Sequence edits to a 66-residue minibinder against an SCP domain-containing protein from Bacteroidota

The target is an SCP domain-containing protein from Bacteroidota; the sequence shown may be one domain of it.

Target sequence: MIKGLTLSLYLLATVSLLAQDQEQEVFALLNAVRTDPQKFSDTYVLPYIKENGLEKNRYAKSLLQDLKQTKPMGALQVADALTKVARYHAKDMGTTGSIGHESTDGTPFHIRVRTQSKAQGMIAENCAYGQTSALDFVMQLLIDDGIESLGHRKNILEPKYQWIGIAIEPHKTYRTNCVMDFAERF

Starting binder sequence: MRVRTNDGIYRVTYEDRKKRGDLYEYVLELEDKDRNVIALDFLTDKEKFSEVKVKVGGFKITDYLD

Co-folded model of the target and the binder:
């Protein structure tokens, strides 16, 4: 009886540590592209494009062009309250198999984030699905393939955001999802 | 209502205005055609939303379409 519970707690702790490492890697990559866009492009984007056969993909090419013209900006800081809000949403989507920015109870994005985190000013959210590594999540959002507005890329490269919360959780439809909540003021 | 911005066209999915002394606090949620969401919170002296000049960082509303 107790042995089964102990094993389950050990497995849950191990999974939590791996997810926390992946979230830290996502955070580091986001700040790498923000603080030195050209170095990030040379270090991560060019090799990723080559390894994934994306040389003729117009969204990958537009990322290279955008990073050449992006000035270094401030690093994001983690806000614990934003991380908790991001985790709440990632779990809500993951357990229900849903996608998007609205909670399954109908709560809009801005209500969820502002009421639970006290974030102020400009806020935005990126949601990514189905990746197994931090780099793959970040590159999915930066390349933004098939998303004409490039909204996820633009959120990452918006200088007004100073605060972030990041959560990666299982998703019953897409295996994983990553939620990033950006805020101007906290 | 829809607005034109320097980042494209967004639908206003939420608007709230509260009086704060001689100013108005606006809270907006905007959604583009690809379901990207941005929310803004700012103060202005304009009571009518169509007269508000929004500029927050690189984001700017340039026209009110509806």
């Amino acid at each position: 009886m107790i042995k089964g519970l102990t094993l389950s707690l050990y497995l849950l702790a191990t999974v939590s540590l791996l997810a926390q490492d992946q979230e830290q890697e996502v955070f580091a990559l986001l700040n790498a592209v923000r603080t030195d866009p050209q170095k990030f492009s040379d270090t991560y984007v060019l090799p990723y494009i080559k390894e994934n056969g994306l040389e003729k993909n117009r969204y990958a090419k537009s990322l290279l062009q955008d990073l050449k013209q992006t000035k270094p900006m401030g690093a994001l800081q983690v806000a614990d309250a934003l991380t908790k809000v991001a985790r709440y949403h990632a779990k809500d989507m993951g357990t229900t198999g849903s996608i998007g920015h609205e909670s399954t109870d109908g709560t809009p994005f801005h209500i969820r984030v502002r009421t639970q985190s006290k974030a102020q000013g400009m806020i935005a959210e990126n949601c990514a699905y189905g990746q197994t590594s931090a780099l793959d999540f970040v590159m999915q959002l930066l390349i933004d393939d098939g998303i004409e507005s490039l909204g996820h890329r633009k959120n990452i490269l918006e200088p007004k955001y100073q605060w972030i919360g990041i959560a990666i959780e299982p998703h019953k439809t897409y295996r994983t999802n990553c939620v990033m909540d950006f805020a101007e003021r906290f | 209502m829809r607005v034109r911005t320097n980042d494209g066209i967004y639908r206003v999915t939420y608007e709230d205005r509260k009086k704060r002394g001689d100013l108005y606090e606006y809270v907006l949620e905007l959604e583009d055609k690809d379901r990207n969401v941005i929310a803004l919170d700012f103060l202005t002296d304009k009571e009518k939303f169509s007269e508000v000049k929004v500029k927050v960082g690189g984001f700017k509303i340039t026209d009110y379409l509806d």

All structures, contacts and binding outcomes described here come from computational prediction; none was measured in an experiment.

The first variant carried D34N/N36T/A39L. In the starting design, binder D34, in a loop, packed against target I147 and hydrogen-bonded to S149 and to the backbone of E148 and S149. On strand 4, N36 packed against target G151, and A39 packed against target I123 while pairing with it backbone to backbone. Per the run, D34N/N36T/A39L appears to compromise binding, so the starting design remained the working design. None of the three new side chains was placed confidently. The added bulk of L39 may have contributed, but the edits cannot be separated.

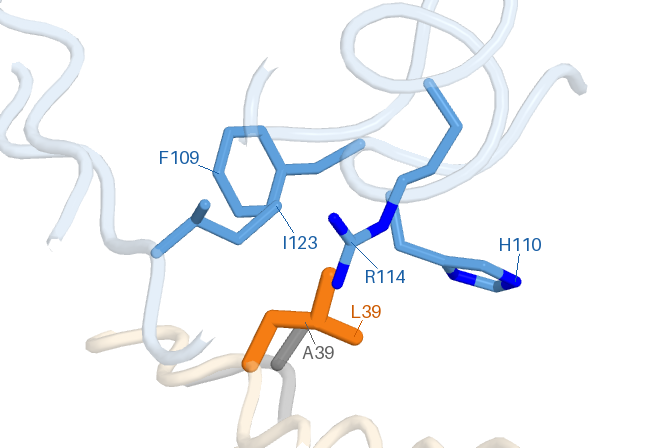
Close-up of A39L, with the old side chain in gray, the new one in orange and target residues F109, H110, R114 and I123 in blue. These views use one predicted model apiece and draw its polar contacts as dashes; the text goes by what most predictions agree on, which may be fewer bonds.

The next variant carried V37E alone. V37, on strand 4 of the binder, packed against H101 and F109 of the target. The binder with V37E should bind the target less avidly than the working design, by this prediction, and the edit was dropped. The model did not settle on a position for E37. A likely reason is that a charged side chain replaced a nonpolar one beside aromatic F109.

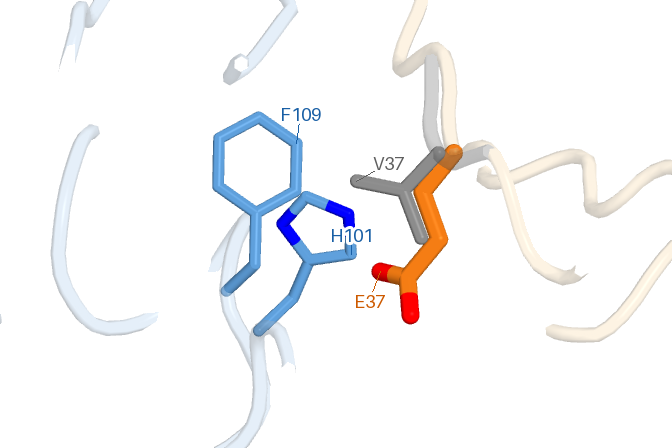
Close-up of V37E, with target residues H101 and F109.

E15V/V56Q/G58S was then tested. E15, on strand 2, had no steady contact with the target; V56, in a loop, packed against target M122; and G58, in the same loop region, came only marginally near target E158. Binding to the target was examined for this variant by prediction, and the result was a gain over the working design. All three edits were carried forward. S58 formed a hydrogen bond to E158, Q56 made only light contact with G121, M122 and E184, and V15 still made no steady contact. The hydroxyl group that serine adds may have helped, although the gain belongs to the set.

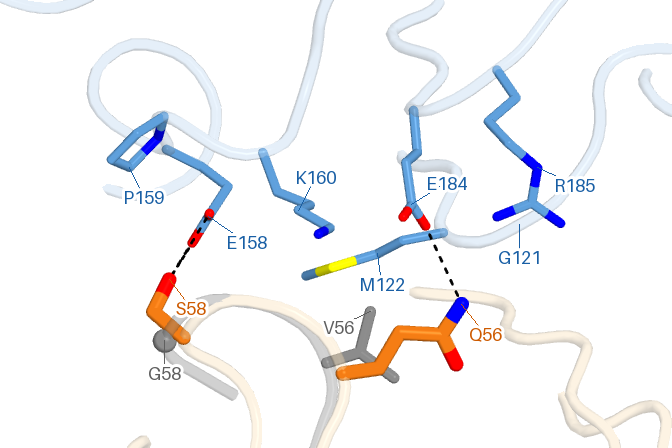
Close-up of V56Q and G58S, with target residues G121, M122, E158, P159, K160, E184 and R185.

A39M was tested alone on this new working design, where A39 still packed against target I123 and shared a backbone-backbone hydrogen bond with it. With A39M swapped in, the binder ended up much weaker in the prediction, and A39 was kept. The pose of M39 was uncertain. The longer side chain may not have been accommodated in this sequence background.

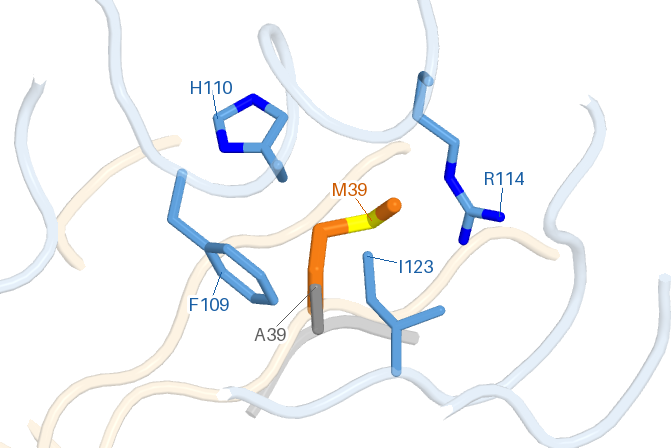
Close-up of A39M, with target residues F109, H110, R114 and I123.

The variant Y14K/D32E/D41P changed three strand residues. Y14 packed against target H110, and D32 hydrogen-bonded to target S149. D41 formed salt bridges with target R114 and R185, packed against R114 and G121, and hydrogen-bonded to the backbone of G121. Record for Y14K/D32E/D41P: a large predicted loss of affinity, with the working design unchanged. No new side chain had a reliable position. Proline has no charge with which to replace the aspartate's salt bridges, a plausible part of the loss, but the trial does not isolate it.

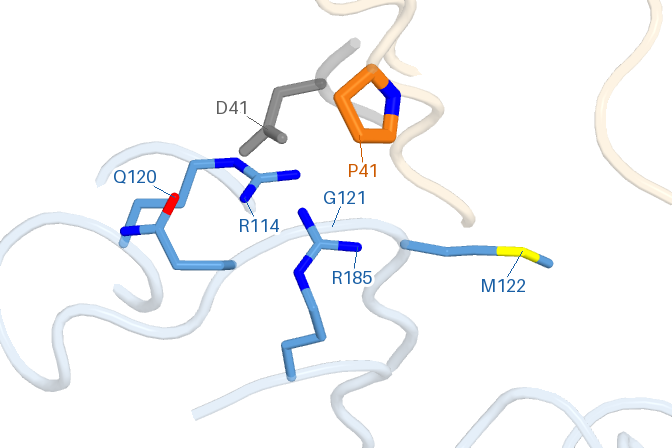
Close-up of D41P, with target residues R114, Q120, G121, M122 and R185.

Y14H/K33H/D41T returned to two of those positions. Y14 packed against target H110, K33 made a salt bridge with target E148 from its loop, and D41 held the same contacts with R114, G121 and R185. The computed affinity flag for Y14H/K33H/D41T was down, and by a wide margin; the edits were not kept. All three replacements were modelled without confidence. Threonine, like proline, lacks the negative charge that could pair with the two arginines, which may have weighed on the result.

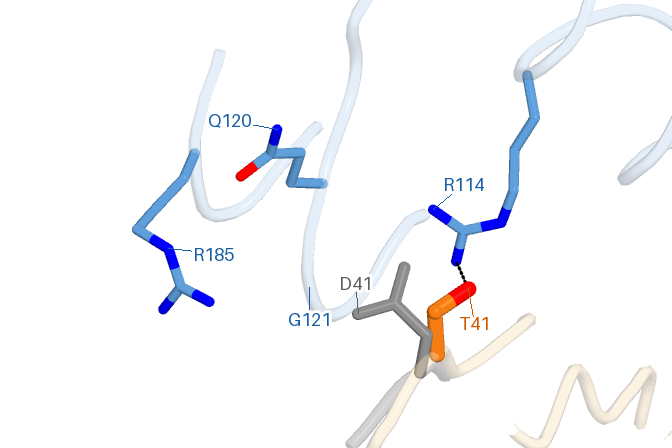
Close-up of D41T, with target residues R114, Q120, G121 and R185.

E29L was a single edit on strand 3. E29 packed against target H110 and hydrogen-bonded to both its side chain and its backbone. Per the run, E29L appears to compromise binding severely, and E29 stayed in the working design. L29 could not be placed with confidence. The probable cause is that leucine's side chain cannot form hydrogen bonds.

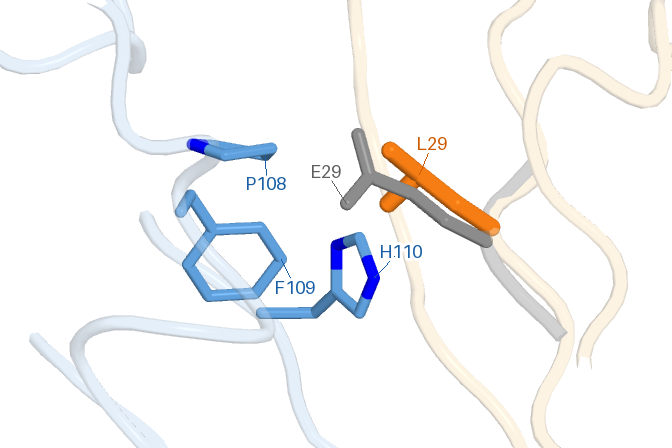
Close-up of E29L, with target residues P108, F109 and H110.

K33H/A39Y/F59M combined two loop positions with one on strand 4. K33 paired with target E148, A39 packed against and hydrogen-bonded through its backbone to target I123, and F59 packed against target M122. The binder with K33H/A39Y/F59M should bind the target far less avidly than the working design, according to the model, and was set aside. The new side chains had no dependable placement. Tyrosine is much larger than alanine, so crowding at position 39 is one possible reason, untested separately here.

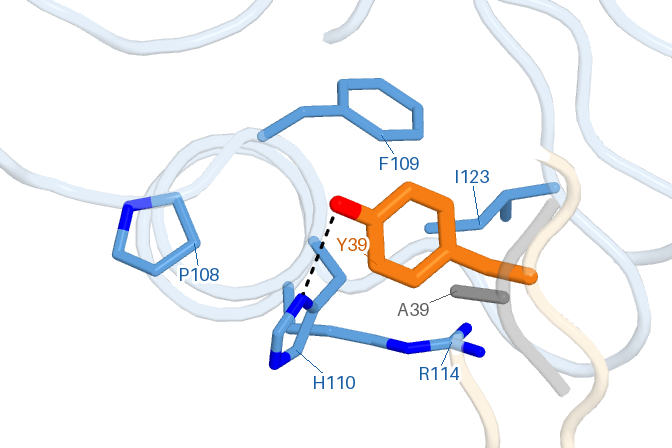
Close-up of A39Y, with target residues P108, F109, H110, R114 and I123.

K33R/D34L/I38F followed. K33 made its salt bridge with target E148; D34 packed against I147 and S149 and hydrogen-bonded to S149 and to the backbone of E148 and S149; and I38, on strand 4, packed against M122. Binding to the target was again examined by prediction, and the result was a large loss relative to the working design, which was retained. The model was unsure of all three replacements. Leucine at position 34 cannot supply the side-chain hydrogen bonds made by aspartate, a likely contributor among the three changes.

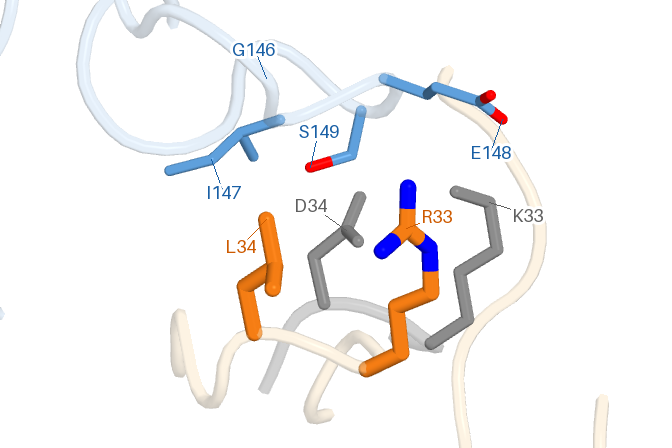
Close-up of D34L and K33R, with target residues G146, I147, E148 and S149.

K33H/D34I/D41W altered three charged residues: K33, paired with target E148; D34, bound to the 147–149 loop; and D41, paired with R114 and R185 and bound to G121. With K33H/D34I/D41W swapped in, the binder ended up much weaker in the prediction, and none of the edits was carried forward. None of the new contacts could be read with confidence. Both aspartates gave way to uncharged side chains, which may explain part of the loss without showing which edit mattered most.

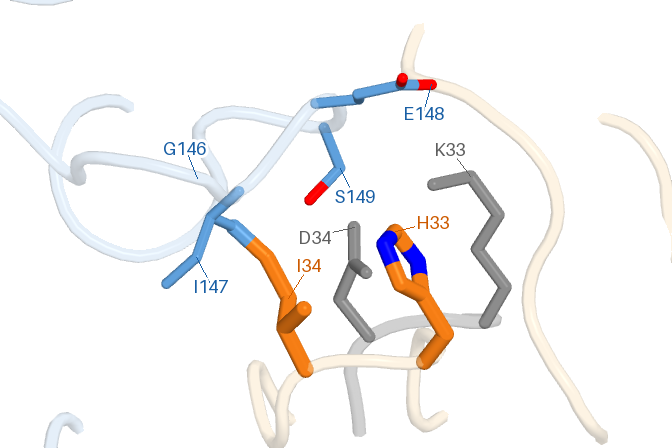
Close-up of D34I and K33H, with target residues G146, I147, E148 and S149.

E29L/D34Q/A39V touched three positions already described: E29 hydrogen-bonded to H110, D34 to E148 and S149, and A39 to I123 through its backbone. Record for E29L/D34Q/A39V: a large predicted loss of affinity, with the working design kept. The replacements again lacked a trustworthy pose. Since E29L alone had been predicted to weaken binding greatly, it could account for much of this result; the parts played by Q34 and V39 remain unknown.

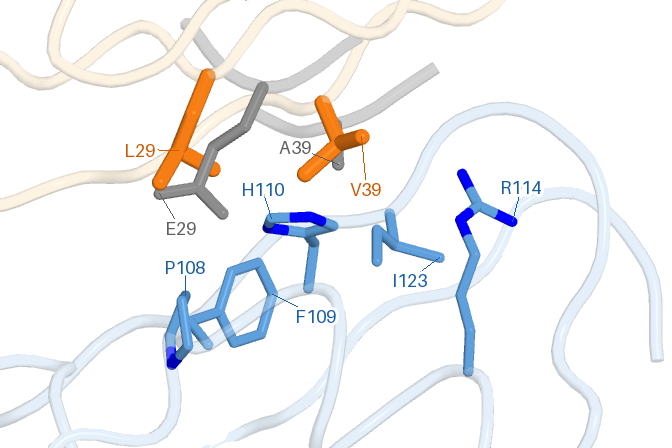
Close-up of A39V and E29L, with target residues P108, F109, H110, R114 and I123.

In L40I/D41S/V54I, L40 had packed against target M122, D41 had bound R114, G121 and R185, and V54, in a loop, had made no steady contact. The computed affinity flag for L40I/D41S/V54I was down, and the working design stood. No new side chain was confidently positioned. Serine is polar but uncharged, so it could not restore the salt bridges of D41; that is a possible reason, not an isolated one.

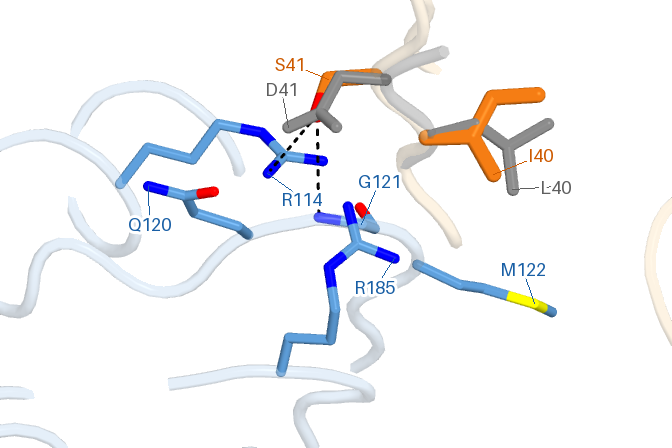
Close-up of D41S and L40I, with target residues R114, Q120, G121, M122 and R185.

D34E kept the acidic charge and lengthened the side chain. D34 packed against target I147 and S149 and hydrogen-bonded to S149 and to the backbone of E148 and S149. Per the run, D34E appears to compromise binding, and D34 was retained. E34 preserved those hydrogen bonds and packed against I147 and E148, but its negative charge lay close to that of E148. Repulsion between the two like charges may have caused the loss.

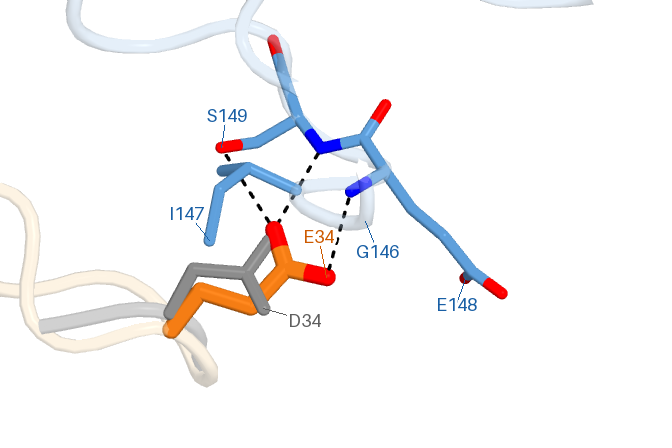
Close-up of D34E, with target residues G146, I147, E148 and S149.

I38M/L40F/Q56V changed residues around target M122. I38 and L40 packed against it, while Q56 made light contact with G121, M122 and E184. The binder with I38M/L40F/Q56V should bind the target less avidly than the working design, in the model's estimate, and the edits were dropped. M38 made only slight contact with F109, I123 and A124, whereas F40 and V56 both packed against M122. These contacts do not clearly explain the loss.

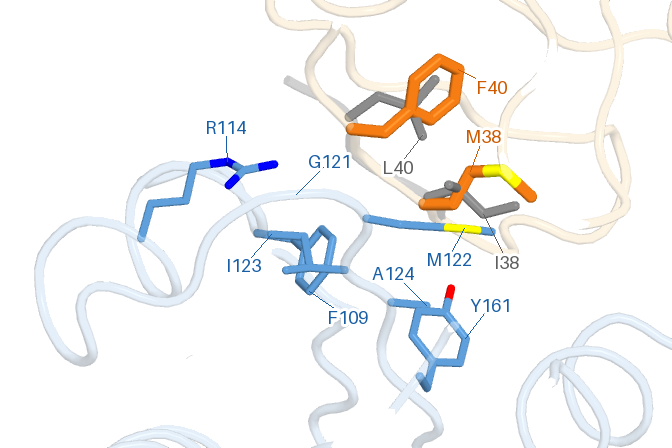
Close-up of I38M and L40F, with target residues F109, R114, G121, M122, I123, A124 and Y161.

A39L was tested alone, replacing the alanine that packed against target I123 and paired with its backbone. Binding to the target was examined by prediction, and the result was a large loss relative to the working design, so A39 was kept. L39 had no confident position. As with A39M alone, the extra bulk may not have fitted this background.

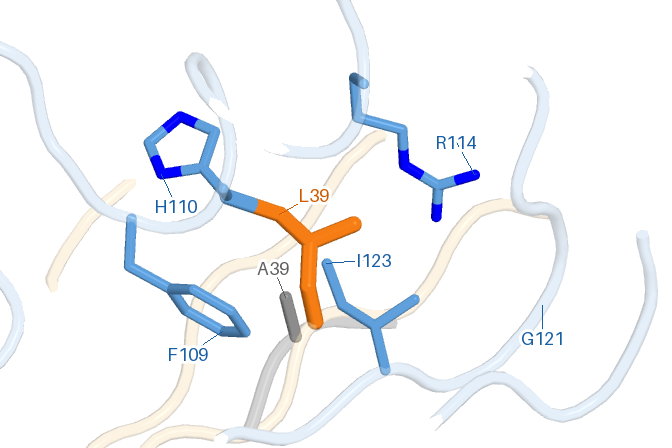
Close-up of A39L, with target residues F109, H110, R114, G121 and I123.

L40Y replaced the strand 4 leucine that packed against target M122. With L40Y swapped in, the binder ended up weaker in the prediction, and L40 remained. The placement of Y40 was unclear. Tyrosine is larger and more polar than leucine, which may suit the contact with M122 less well.

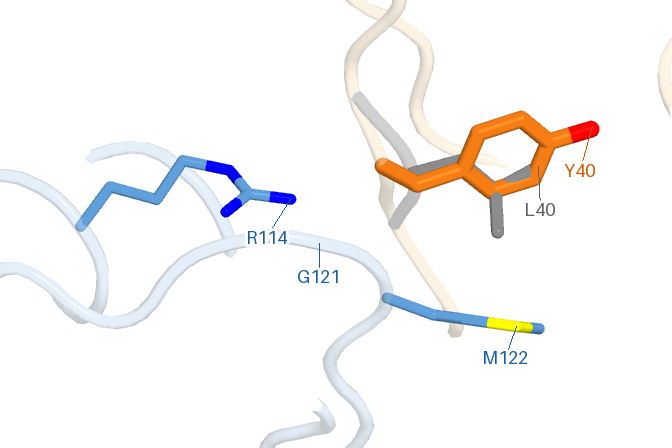
Close-up of L40Y, with target residues R114, G121 and M122.

D16E/A39M/F59Y paired the earlier methionine edit with two others. D16, on strand 2, had no steady contact; A39 packed against and hydrogen-bonded through its backbone to I123; and F59 packed against M122. Record for D16E/A39M/F59Y: a large predicted gain of affinity, and all three edits entered the working design. M39 kept the backbone pairing and packed against F109, H110, R114 and I123. Y59 still packed against M122, and E16 lightly touched R114. Elsewhere, V27 gained packing on R114, E29 shifted its packing from H110 to F109, Q56 now packed against M122, and I38 no longer did. The wider nonpolar contact of M39 may have helped, but the same edit alone had been predicted to be harmful, and the contacts do not show how its companions changed that.

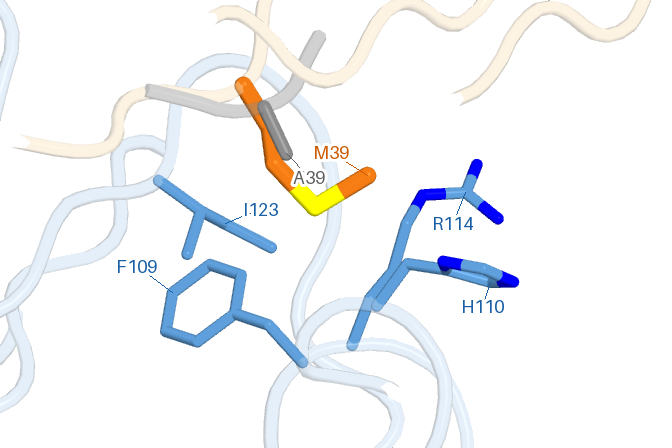
Close-up of A39M, with target residues F109, H110, R114 and I123.

D7M changed a loop residue that packed against target K154 and formed a salt bridge with it. The computed affinity flag for D7M was up, and the edit was carried forward. M7 packed against K154 and hydrogen-bonded to it through the binder's backbone, while the salt bridge was lost. Methionine may pack well along the nonpolar part of the lysine side chain, though the contacts do not establish why this outweighed the lost charge pair.

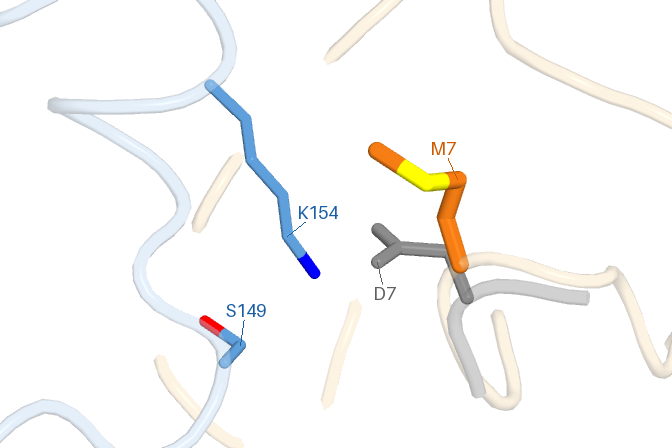
Close-up of D7M, with target residues S149 and K154.

The best design overall was therefore the one carrying D7M/E15V/D16E/A39M/V56Q/G58S/F59Y, predicted to bind far more strongly than the starting design.

Final binder sequence: MRVRTNMGIYRVTYVERKKRGDLYEYVLELEDKDRNVIMLDFLTDKEKFSEVKVKQGSYKITDYLD

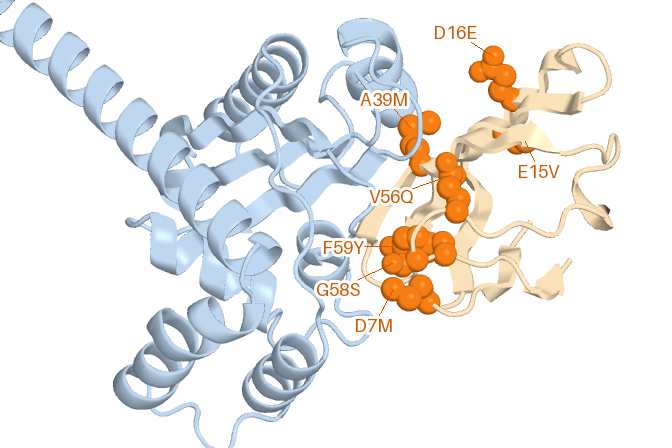
The whole final complex, with the target in pale blue, the binder in pale orange and the side chains that differ from the start as orange spheres.

Taken together, the predictions favor a binder that keeps its polar anchors. At position 29, glutamate suits H110, and leucine was predicted to be costly even alone. At position 34, aspartate suits the 147–149 loop: the single change to glutamate was unfavorable, and asparagine, glutamine, leucine and isoleucine appeared only in losing combinations. At position 41, an acidic residue suits R114 and the backbone of G121; proline, threonine, tryptophan and serine all fared poorly, but never in isolation. Y14, D32 and K33 are also best kept, with the same reservation.

The nonpolar positions call for fit as well as hydrophobicity. V37 should stay uncharged beside H101 and F109, and L40 was favored over tyrosine against M122. Position 39 depends on context: methionine or leucine alone was predicted to weaken binding greatly, yet methionine belonged to a strongly favored set with E16 and Y59, so those three edits are best treated as a unit. At the edges, methionine at position 7 was favored against K154 even without a salt bridge, and serine at position 58 offers a hydrogen bond to E158, though its benefit was never separated from that of V15 and Q56. The main things to avoid are a charge at position 37, loss of the hydrogen-bonding side chain at position 29, and added length at position 34 that brings a negative charge toward E148.